# Changing a nanobody against a bacterial UPF0033 domain-containing protein

The target, a bacterial UPF0033 domain-containing protein: MASDSEVDVGEMGCGELIITLMRAMKPLKTGQVLKVRALDPGAFADIPAWCKMRGYELLAVPGKGNNDRYYIKKR

The starting nanobody: QVQLQESGGGVVGPGGSLRLACAFSGRDSTRYLVAWFRQTPGEERDFVAAILGDGSGTSYGDFVEGRFTITRDNAKNTVNLQMNFLKPEDTADYYCAAIRLRLGGDAPVYWGQGTQVTVSS

Structure prediction before any mutation:
Amino acid sequence: MASDSEVDVGEMGCGELIITLMRAMKPLKTGQVLKVRALDPGAFADIPAWCKMRGYELLAVPGKGNNDRYYIKKR
Amino acid sequence: QVQLQESGGGVVGPGGSLRLACAFSGRDSTRYLVAWFRQTPGEERDFVAAILGDGSGTSYGDFVEGRFTITRDNAKNTVNLQMNFLKPEDTADYYCAAIRLRLGGDAPVYWGQGTQVTVSS
Repeated sequence: MASDSEVDVGEMGCGELIITLMRAMKPLKTGQVLKVRALDPGAFADIPAWCKMRGYELLAVPGKGNNDRYYIKKR
Repeated sequence: QVQLQESGGGVVGPGGSLRLACAFSGRDSTRYLVAWFRQTPGEERDFVAAILGDGSGTSYGDFVEGRFTITRDNAKNTVNLQMNFLKPEDTADYYCAAIRLRLGGDAPVYWGQGTQVTVSS
């Protein structure tokens, strides 16, 4: 899946993860996509909840075989 | 279990200032990511600002342009939004929201009832 920006947060979790994603999303324009590599198991709960709160479109999450990628579209 | 109450809204002239507060009841706010949003009739909610419960990080919406500051007040268990240099386009209903981080499974989003900010000439 194509993206306009990319961040690798590694095993970063919880609050640090979410603040890092907020900072990464800030320079993006409406319609642009952030590709996130996130290894912390808590990201699977935290990233969707944050996207729901923030109003971002969560295009993809890990789970279809082999990756640890989230794709988040700025509305 | 968690209840949020906004306060501090009102009417102010262009260039004026207001200070909003989001008060937590029932639980300590330090475990939550807390955010402010705003909404005008017929539009979707806009992100204004967010702060980690421990105060270690903040983020702001693009339209803020350095005019607003989000802070914590641990003694009052509140998250505050200082709004300076207000413009007519800042007129909106302002809501606070919270999510509890590292809660396994499905993390709920808690919302307040809103407080109206009106910037009129």

The site is mostly helical, with target I19, M22 and K26 in one stretch and A45, A49, W50 and M53 in another. At the start, the binder's CDR1 and CDR2 loops meet target M22, CDR3 reaches from target C14 to M53, and framework F37 and F47 lie against target R54. Numbering is sequential along each chain and follows no antibody scheme.

The structures are computed rather than measured, so read every effect on binding as a prediction. Each candidate is made from, and compared with, the best design so far: the incumbent.

## V109F

Is V109F tolerated without loss of affinity?

Prediction: No, affinity is expected to fall. V109 in CDR3 rests against target M53, whereas the phenylalanine candidate cannot be placed reliably. The ring may be too large for this spot. Valine stays.

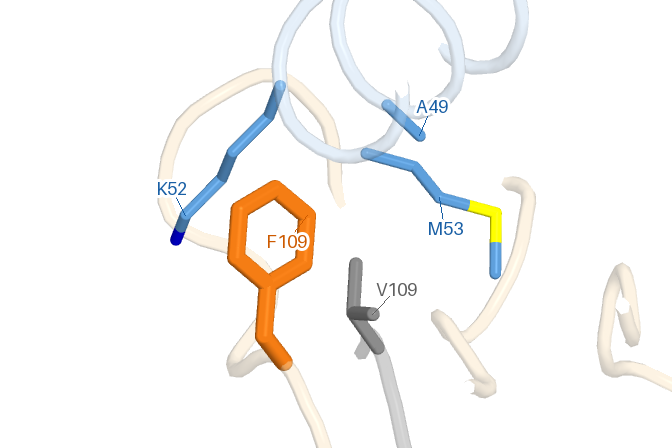
V109F beside target A49, K52 and M53, with the old side chain gray, the new one orange and target residues blue. The close-ups each come from a single predicted structure, whose polar contacts are dashed; some don't hold up in repeat predictions, and the text doesn't count them.

## G104S

Is G104S a favourable change for binding?

Prediction: Neutral, with computed binding about the same. G104 in CDR3 has no consistent contact with the target, and serine only grazes target A45, apparently too lightly to matter. The starting design remains the incumbent.

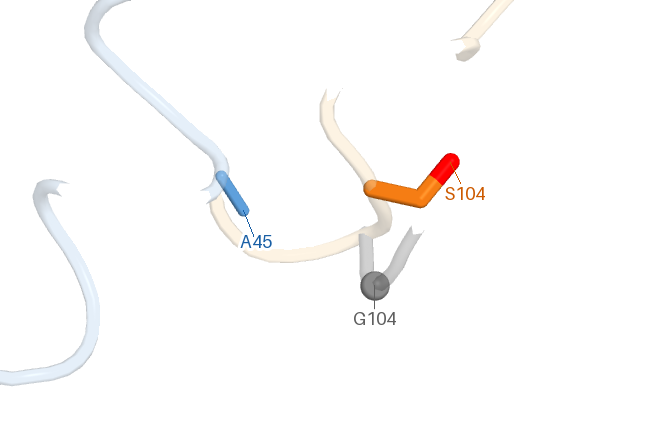
G104S near target A45, with the old binder laid onto the new pose.

## L33I

Could L33I weaken the interaction?

Prediction: Unlikely; modelled binding stays similar. L33 in CDR1 packs against target M22. Isoleucine, equally greasy but differently branched, merely brushes target I18, M22 and M53, while binder I99 loses target W50. The change is not kept.

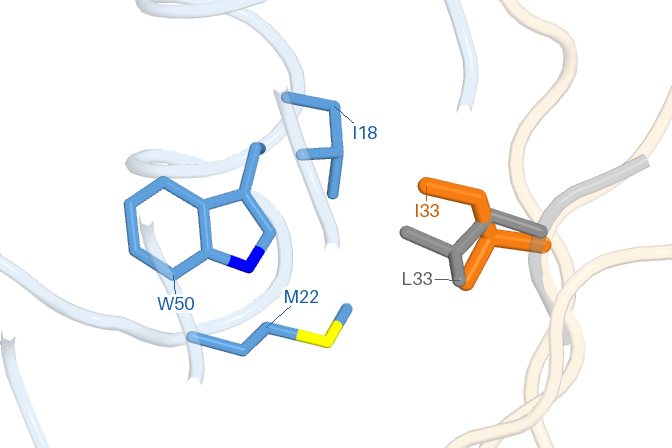
L33I with target I18, M22 and W50.

## G105P

What is the call on G105P: keep, cut or indifferent?

Prediction: Keep; predicted binding improves. G105 in CDR3 hardly reaches target A45, but proline settles against both A45 and P48. Elsewhere, binder L33 gains target M53 and binder L101 gains target I18. Proline offers a nonpolar ring to a nonpolar patch and may also steady the loop. This candidate becomes the incumbent.

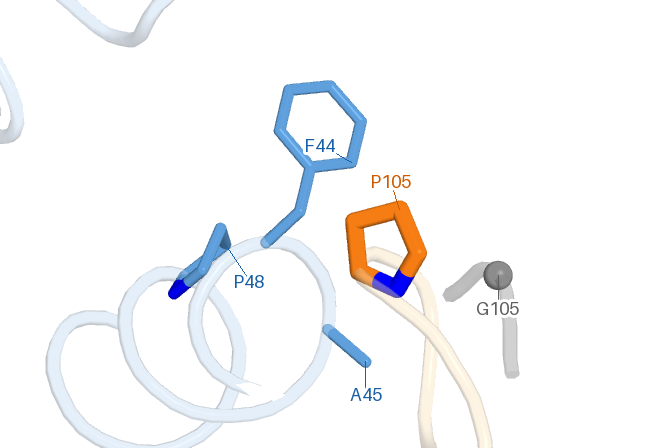
G105P with target F44, A45 and P48.

## P105Y

Does P105Y improve on the incumbent?

Prediction: No, it is a step backward. Tyrosine retains proline's contact with target P48 but gives up A45, and binder I99 loses target W50. With both glycine and tyrosine faring worse, proline's compact shape or constrained backbone probably matters. P105 stays.

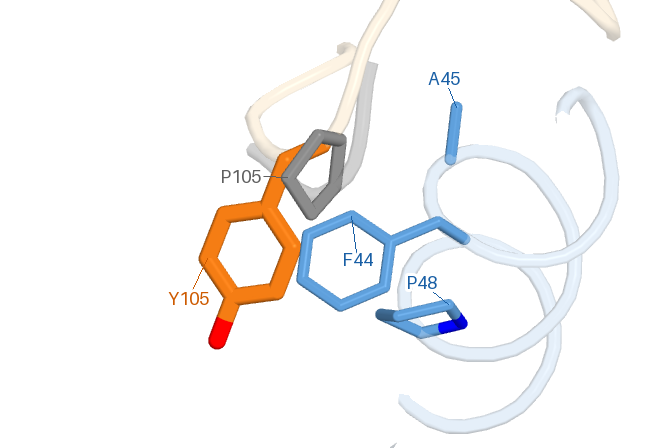
P105Y with target F44, A45 and P48.

## L33V, L101I and G104S

Is the combination of L33V, L101I and G104S an upgrade?

Prediction: No, a downgrade. In the incumbent, L33 contacts target M22 and M53, L101 contacts target C14, I18 and D46, and G104 skims target A45 and A49. The candidate has no dependable bound arrangement. Reshaping two well-packed leucines may be responsible, but no change is isolated, and none is kept.

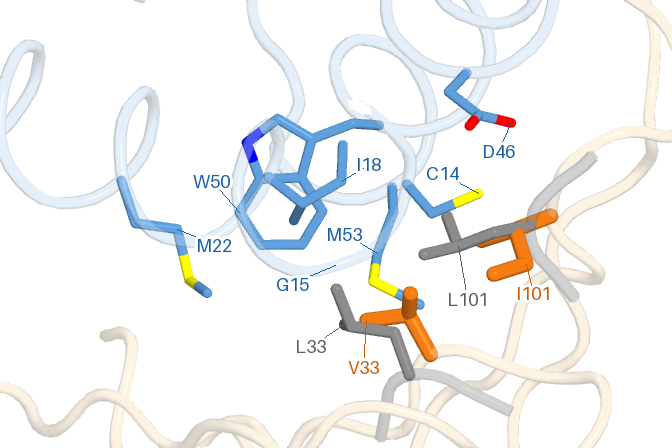
L101I and L33V with target C14, G15, I18, M22, D46, W50 and M53.

## L101H

Can the binder take L101H without losing affinity?

Prediction: No, predicted affinity drops sharply. L101 in CDR3 nestles among target C14, I18 and D46, and with histidine the binding geometry becomes uncertain. A flat, polar ring is probably a poor substitute for leucine against the hydrophobic cysteine and isoleucine. L101 stays.

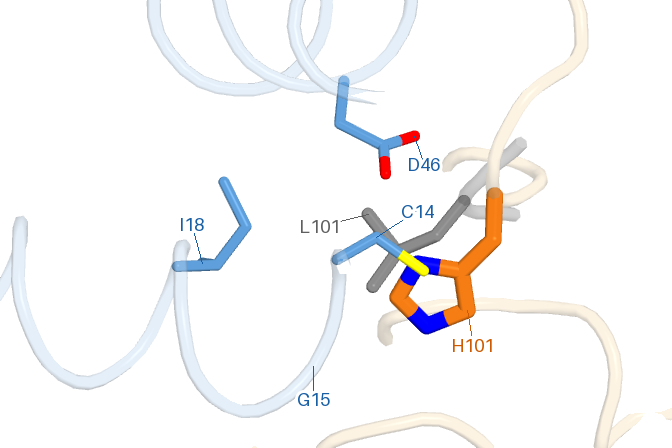
L101H with target C14, G15, I18 and D46.

## G104E and P108W

Would you call G104E with P108W favourable for binding?

Prediction: No, the pair is computed to be unfavourable. These CDR3 positions begin with only glancing contacts, G104 with target A45 and A49, and P108 with target K52. The new complex is too uncertain to interpret. Added charge, added bulk or an altered loop shape could each contribute, and both changes are dropped.

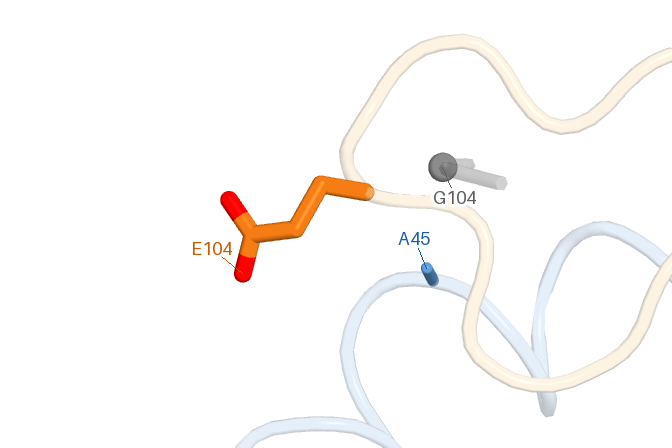
G104E near target A45.

## I99V

Could I99V weaken the hold on the target?

Prediction: Unlikely; it is expected to strengthen it. I99 in CDR3 contacts target A49, W50 and M53. Valine, one carbon smaller, keeps only M53, but binder L33 now reaches target W50. Trimming this side chain may let its neighbours settle more comfortably. V99 joins the incumbent.

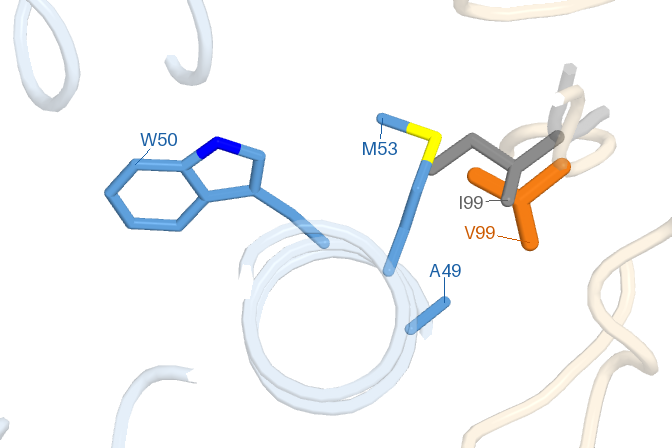
I99V with target A49, W50 and M53.

## A97P and A98Q

Keep, cut or indifferent: where do A97P and A98Q together belong?

Prediction: Cut; modelled binding is far worse. At the base of CDR3, A97 sits against target M53 and A98 just reaches it. After the changes, no convincing placement emerges. Proline could distort the strand and glutamine could crowd its surroundings, though their effects cannot be separated.

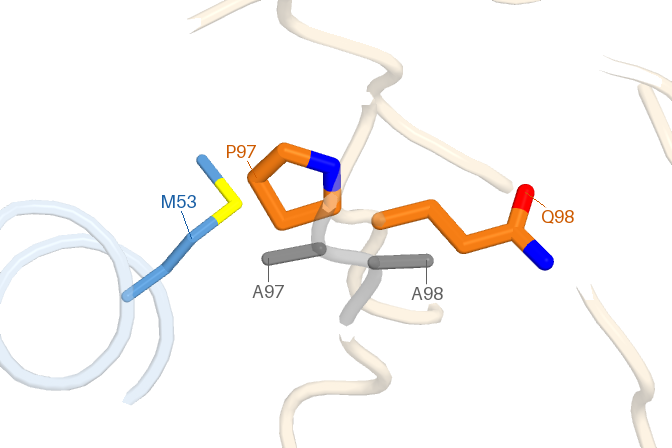
A97P and A98Q with target M53.

## G57Y and D106N

Is the candidate with G57Y and D106N an improvement on the incumbent?

Prediction: No, a large step backward. G57 in CDR2 brushes target I19, and D106 in CDR3 has a backbone hydrogen bond with target K52. Neither replacement can be positioned with confidence. Losing glycine's backbone freedom and losing a negative charge near lysine are both plausible costs. The incumbent stands.

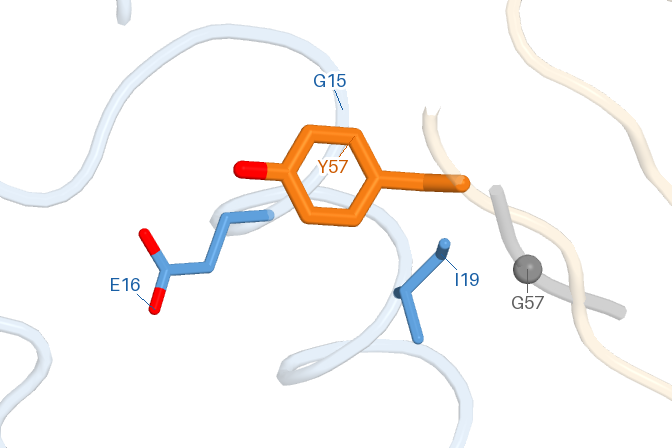
G57Y with target G15, E16 and I19.

## T58A and G104S

Is T58A with G104S an upgrade?

Prediction: Yes, an upgrade. Before and after, position 58 in CDR2 only grazes target I19, as position 104 does target A45 and A49. Elsewhere, framework Y60 gains a backbone hydrogen bond with target K26. G104S alone is neutral in the starting design, which hints at T58A, but the background differs and the local contacts offer no explanation. Both changes carry forward.

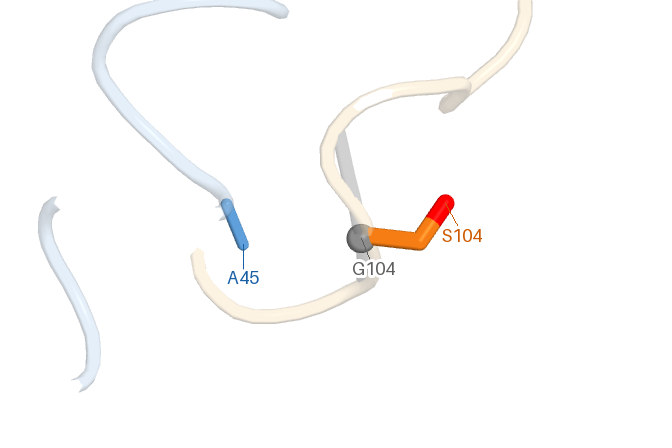
G104S near target A45.

## S104V

Is S104V tolerated with affinity intact?

Prediction: No, computed affinity declines. Valine touches target A45 and A49 as faintly as serine does, and binder P105 even gains a hydrogen bond from its backbone to that of target A49. The contacts do not explain the loss; a branched side chain may suit this turn poorly. S104 stays.

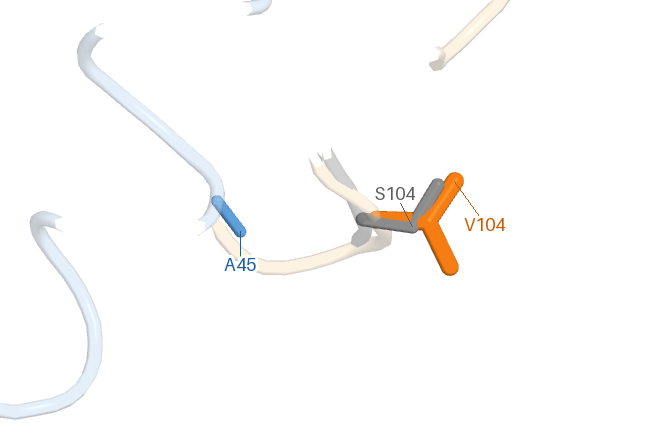
S104V near target A45.

## L52T and S56Y

Do L52T and S56Y together favour binding?

Prediction: Yes, the pair is predicted to be favourable. In CDR2, threonine preserves leucine's contacts with target G15 and I19. S56 has no lasting partner, whereas tyrosine spreads across target G15, E16 and I19. Binder A58 also gains a backbone hydrogen bond with target R23. The ring plausibly covers helix surface left open by the target's glycine, though neither change is tested alone. Both enter the incumbent.

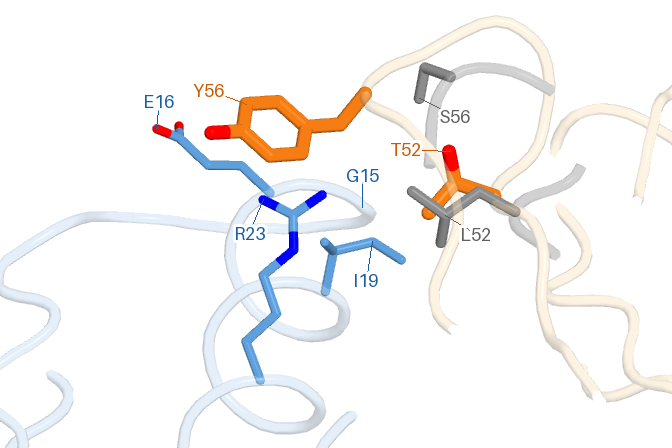
L52T and S56Y with target G15, E16, I19 and R23.

## V99I

Might V99I weaken the interaction?

Prediction: Yes, weaker binding is expected. V99 now contacts target A49 and M53. Isoleucine adds target W50, but binder L101 loses target I18. Valine thus wins in two backgrounds, suggesting that the extra carbon disturbs the fit elsewhere. V99 stays.

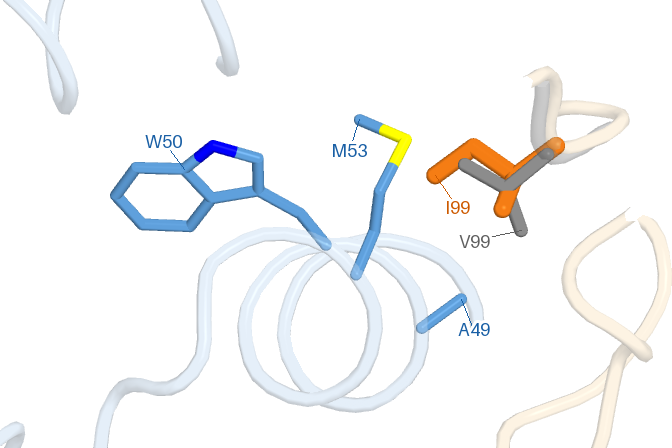
V99I with target A49, W50 and M53.

## T30S, A98I and A107P

What is the call on T30S, A98I and A107P: keep, cut or indifferent?

Prediction: Cut; predicted binding worsens greatly. Position 30 in CDR1 still has no regular partner, and position 98 still skims target M53. In CDR3, P107 keeps alanine's backbone hydrogen bond with target K52 and adds packing on A49, while binder D106 gains a salt bridge to K52. However, binder A58, D62 and V99 lose their contacts with target R23, K26 and A49, respectively. The local gains may come at the price of shifting the whole binder.

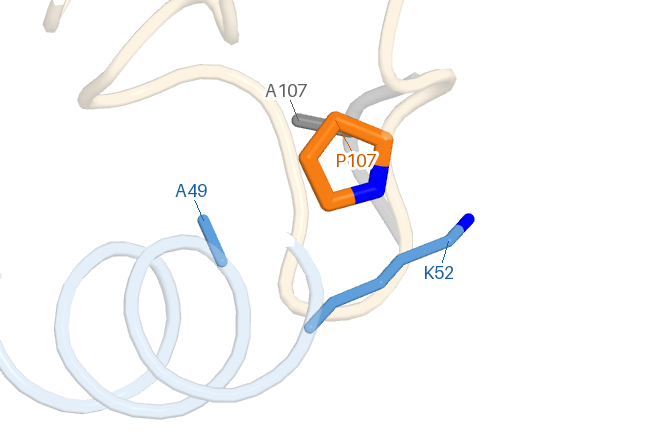
A107P with target A49 and K52.

## V34M, A98I and L103Y

Do V34M, A98I and L103Y together improve on the incumbent?

Prediction: Yes, an improvement. Before and after, position 34 in CDR1 has no stable target contact, while CDR3 position 98 grazes target M53 and position 103 grazes target A45 and D46. Binder L33 gains target W50, but binder F37, A97 and L101 lose target R54, M53 and C14, respectively. These contacts leave the gain unexplained. All three changes are kept, so A98I is evidently acceptable in some combinations.

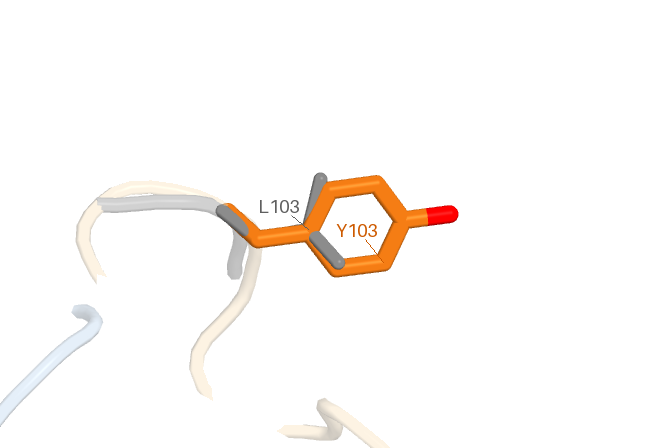
L103Y, with no target residue close enough to be drawn.

## A35M and G57K

Is A35M with G57K an upgrade?

Prediction: No, a steep downgrade. A35 in CDR1 and G57 in CDR2 lightly touch target M53 and I19, respectively. Methionine packs against target M22 and M53, and lysine forms a salt bridge with target E16, but binder L33 loses target M22, W50 and M53. Methionine may be displacing L33, and giving up G57 could also hurt. Neither change is kept.

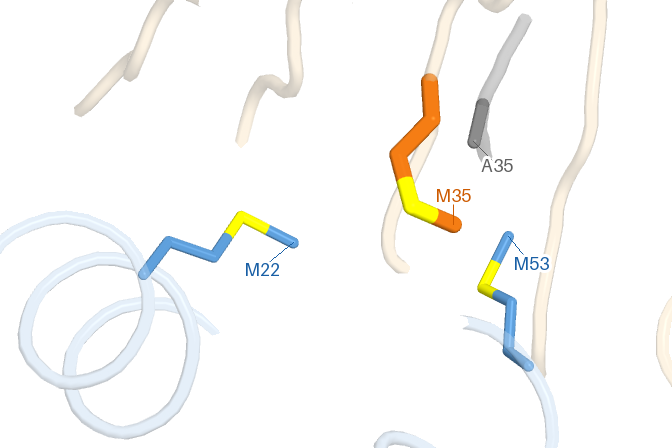
A35M with target M22 and M53.

## The final design

The best design overall is: QVQLQESGGGVVGPGGSLRLACAFSGRDSTRYLMAWFRQTPGEERDFVAAITGDGYGASYGDFVEGRFTITRDNAKNTVNLQMNFLKPEDTADYYCAIVRLRYSPDAPVYWGQGTQVTVSS

It carries V34M, L52T, S56Y, T58A, A98I, I99V, L103Y, G104S and G105P. Its predicted binding is far better than the starting nanobody's, and its interface is modelled with confidence.

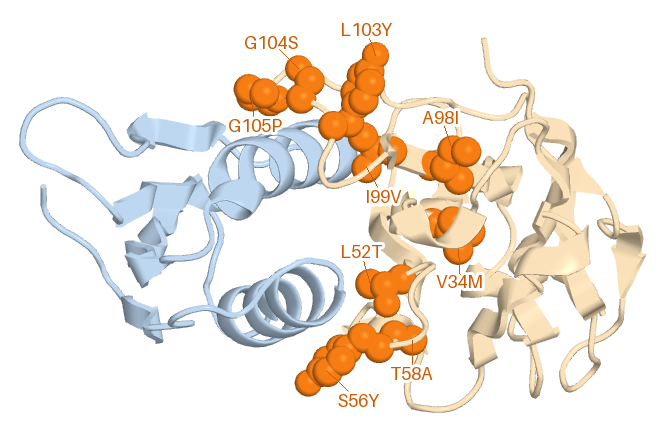
The final complex, with the target pale blue, the binder pale orange and side chains that differ from the start as orange spheres.

## What this target wants from a binder

The predictions favour closely fitted, modest hydrophobic side chains at the centre: L33 against target I18, M22, W50 and M53, valine at 99 against target M53, and leucine at 101 against target I18 and D46. They prefer proline at 105, over target F44, A45 and P48, and the pairing of T52 with aromatic Y56 around target G15 and I19.

Polar contacts surround this core in the model. Binder R102 and D62 form salt bridges with target D40 and K26, although neither is varied. Backbone hydrogen bonds link binder A58 to target R23, Y60 to target K26, and D106 and A107 to target K52.

The predictions argue against histidine at 101, phenylalanine at 109, tyrosine at 105, valine at 104 and isoleucine at 99. Less directly, since the evidence comes from combined changes, they favour keeping A35, G57 and A97 small. Above all, they discourage new contacts that come at the expense of the packing of L33 and L101 taken together.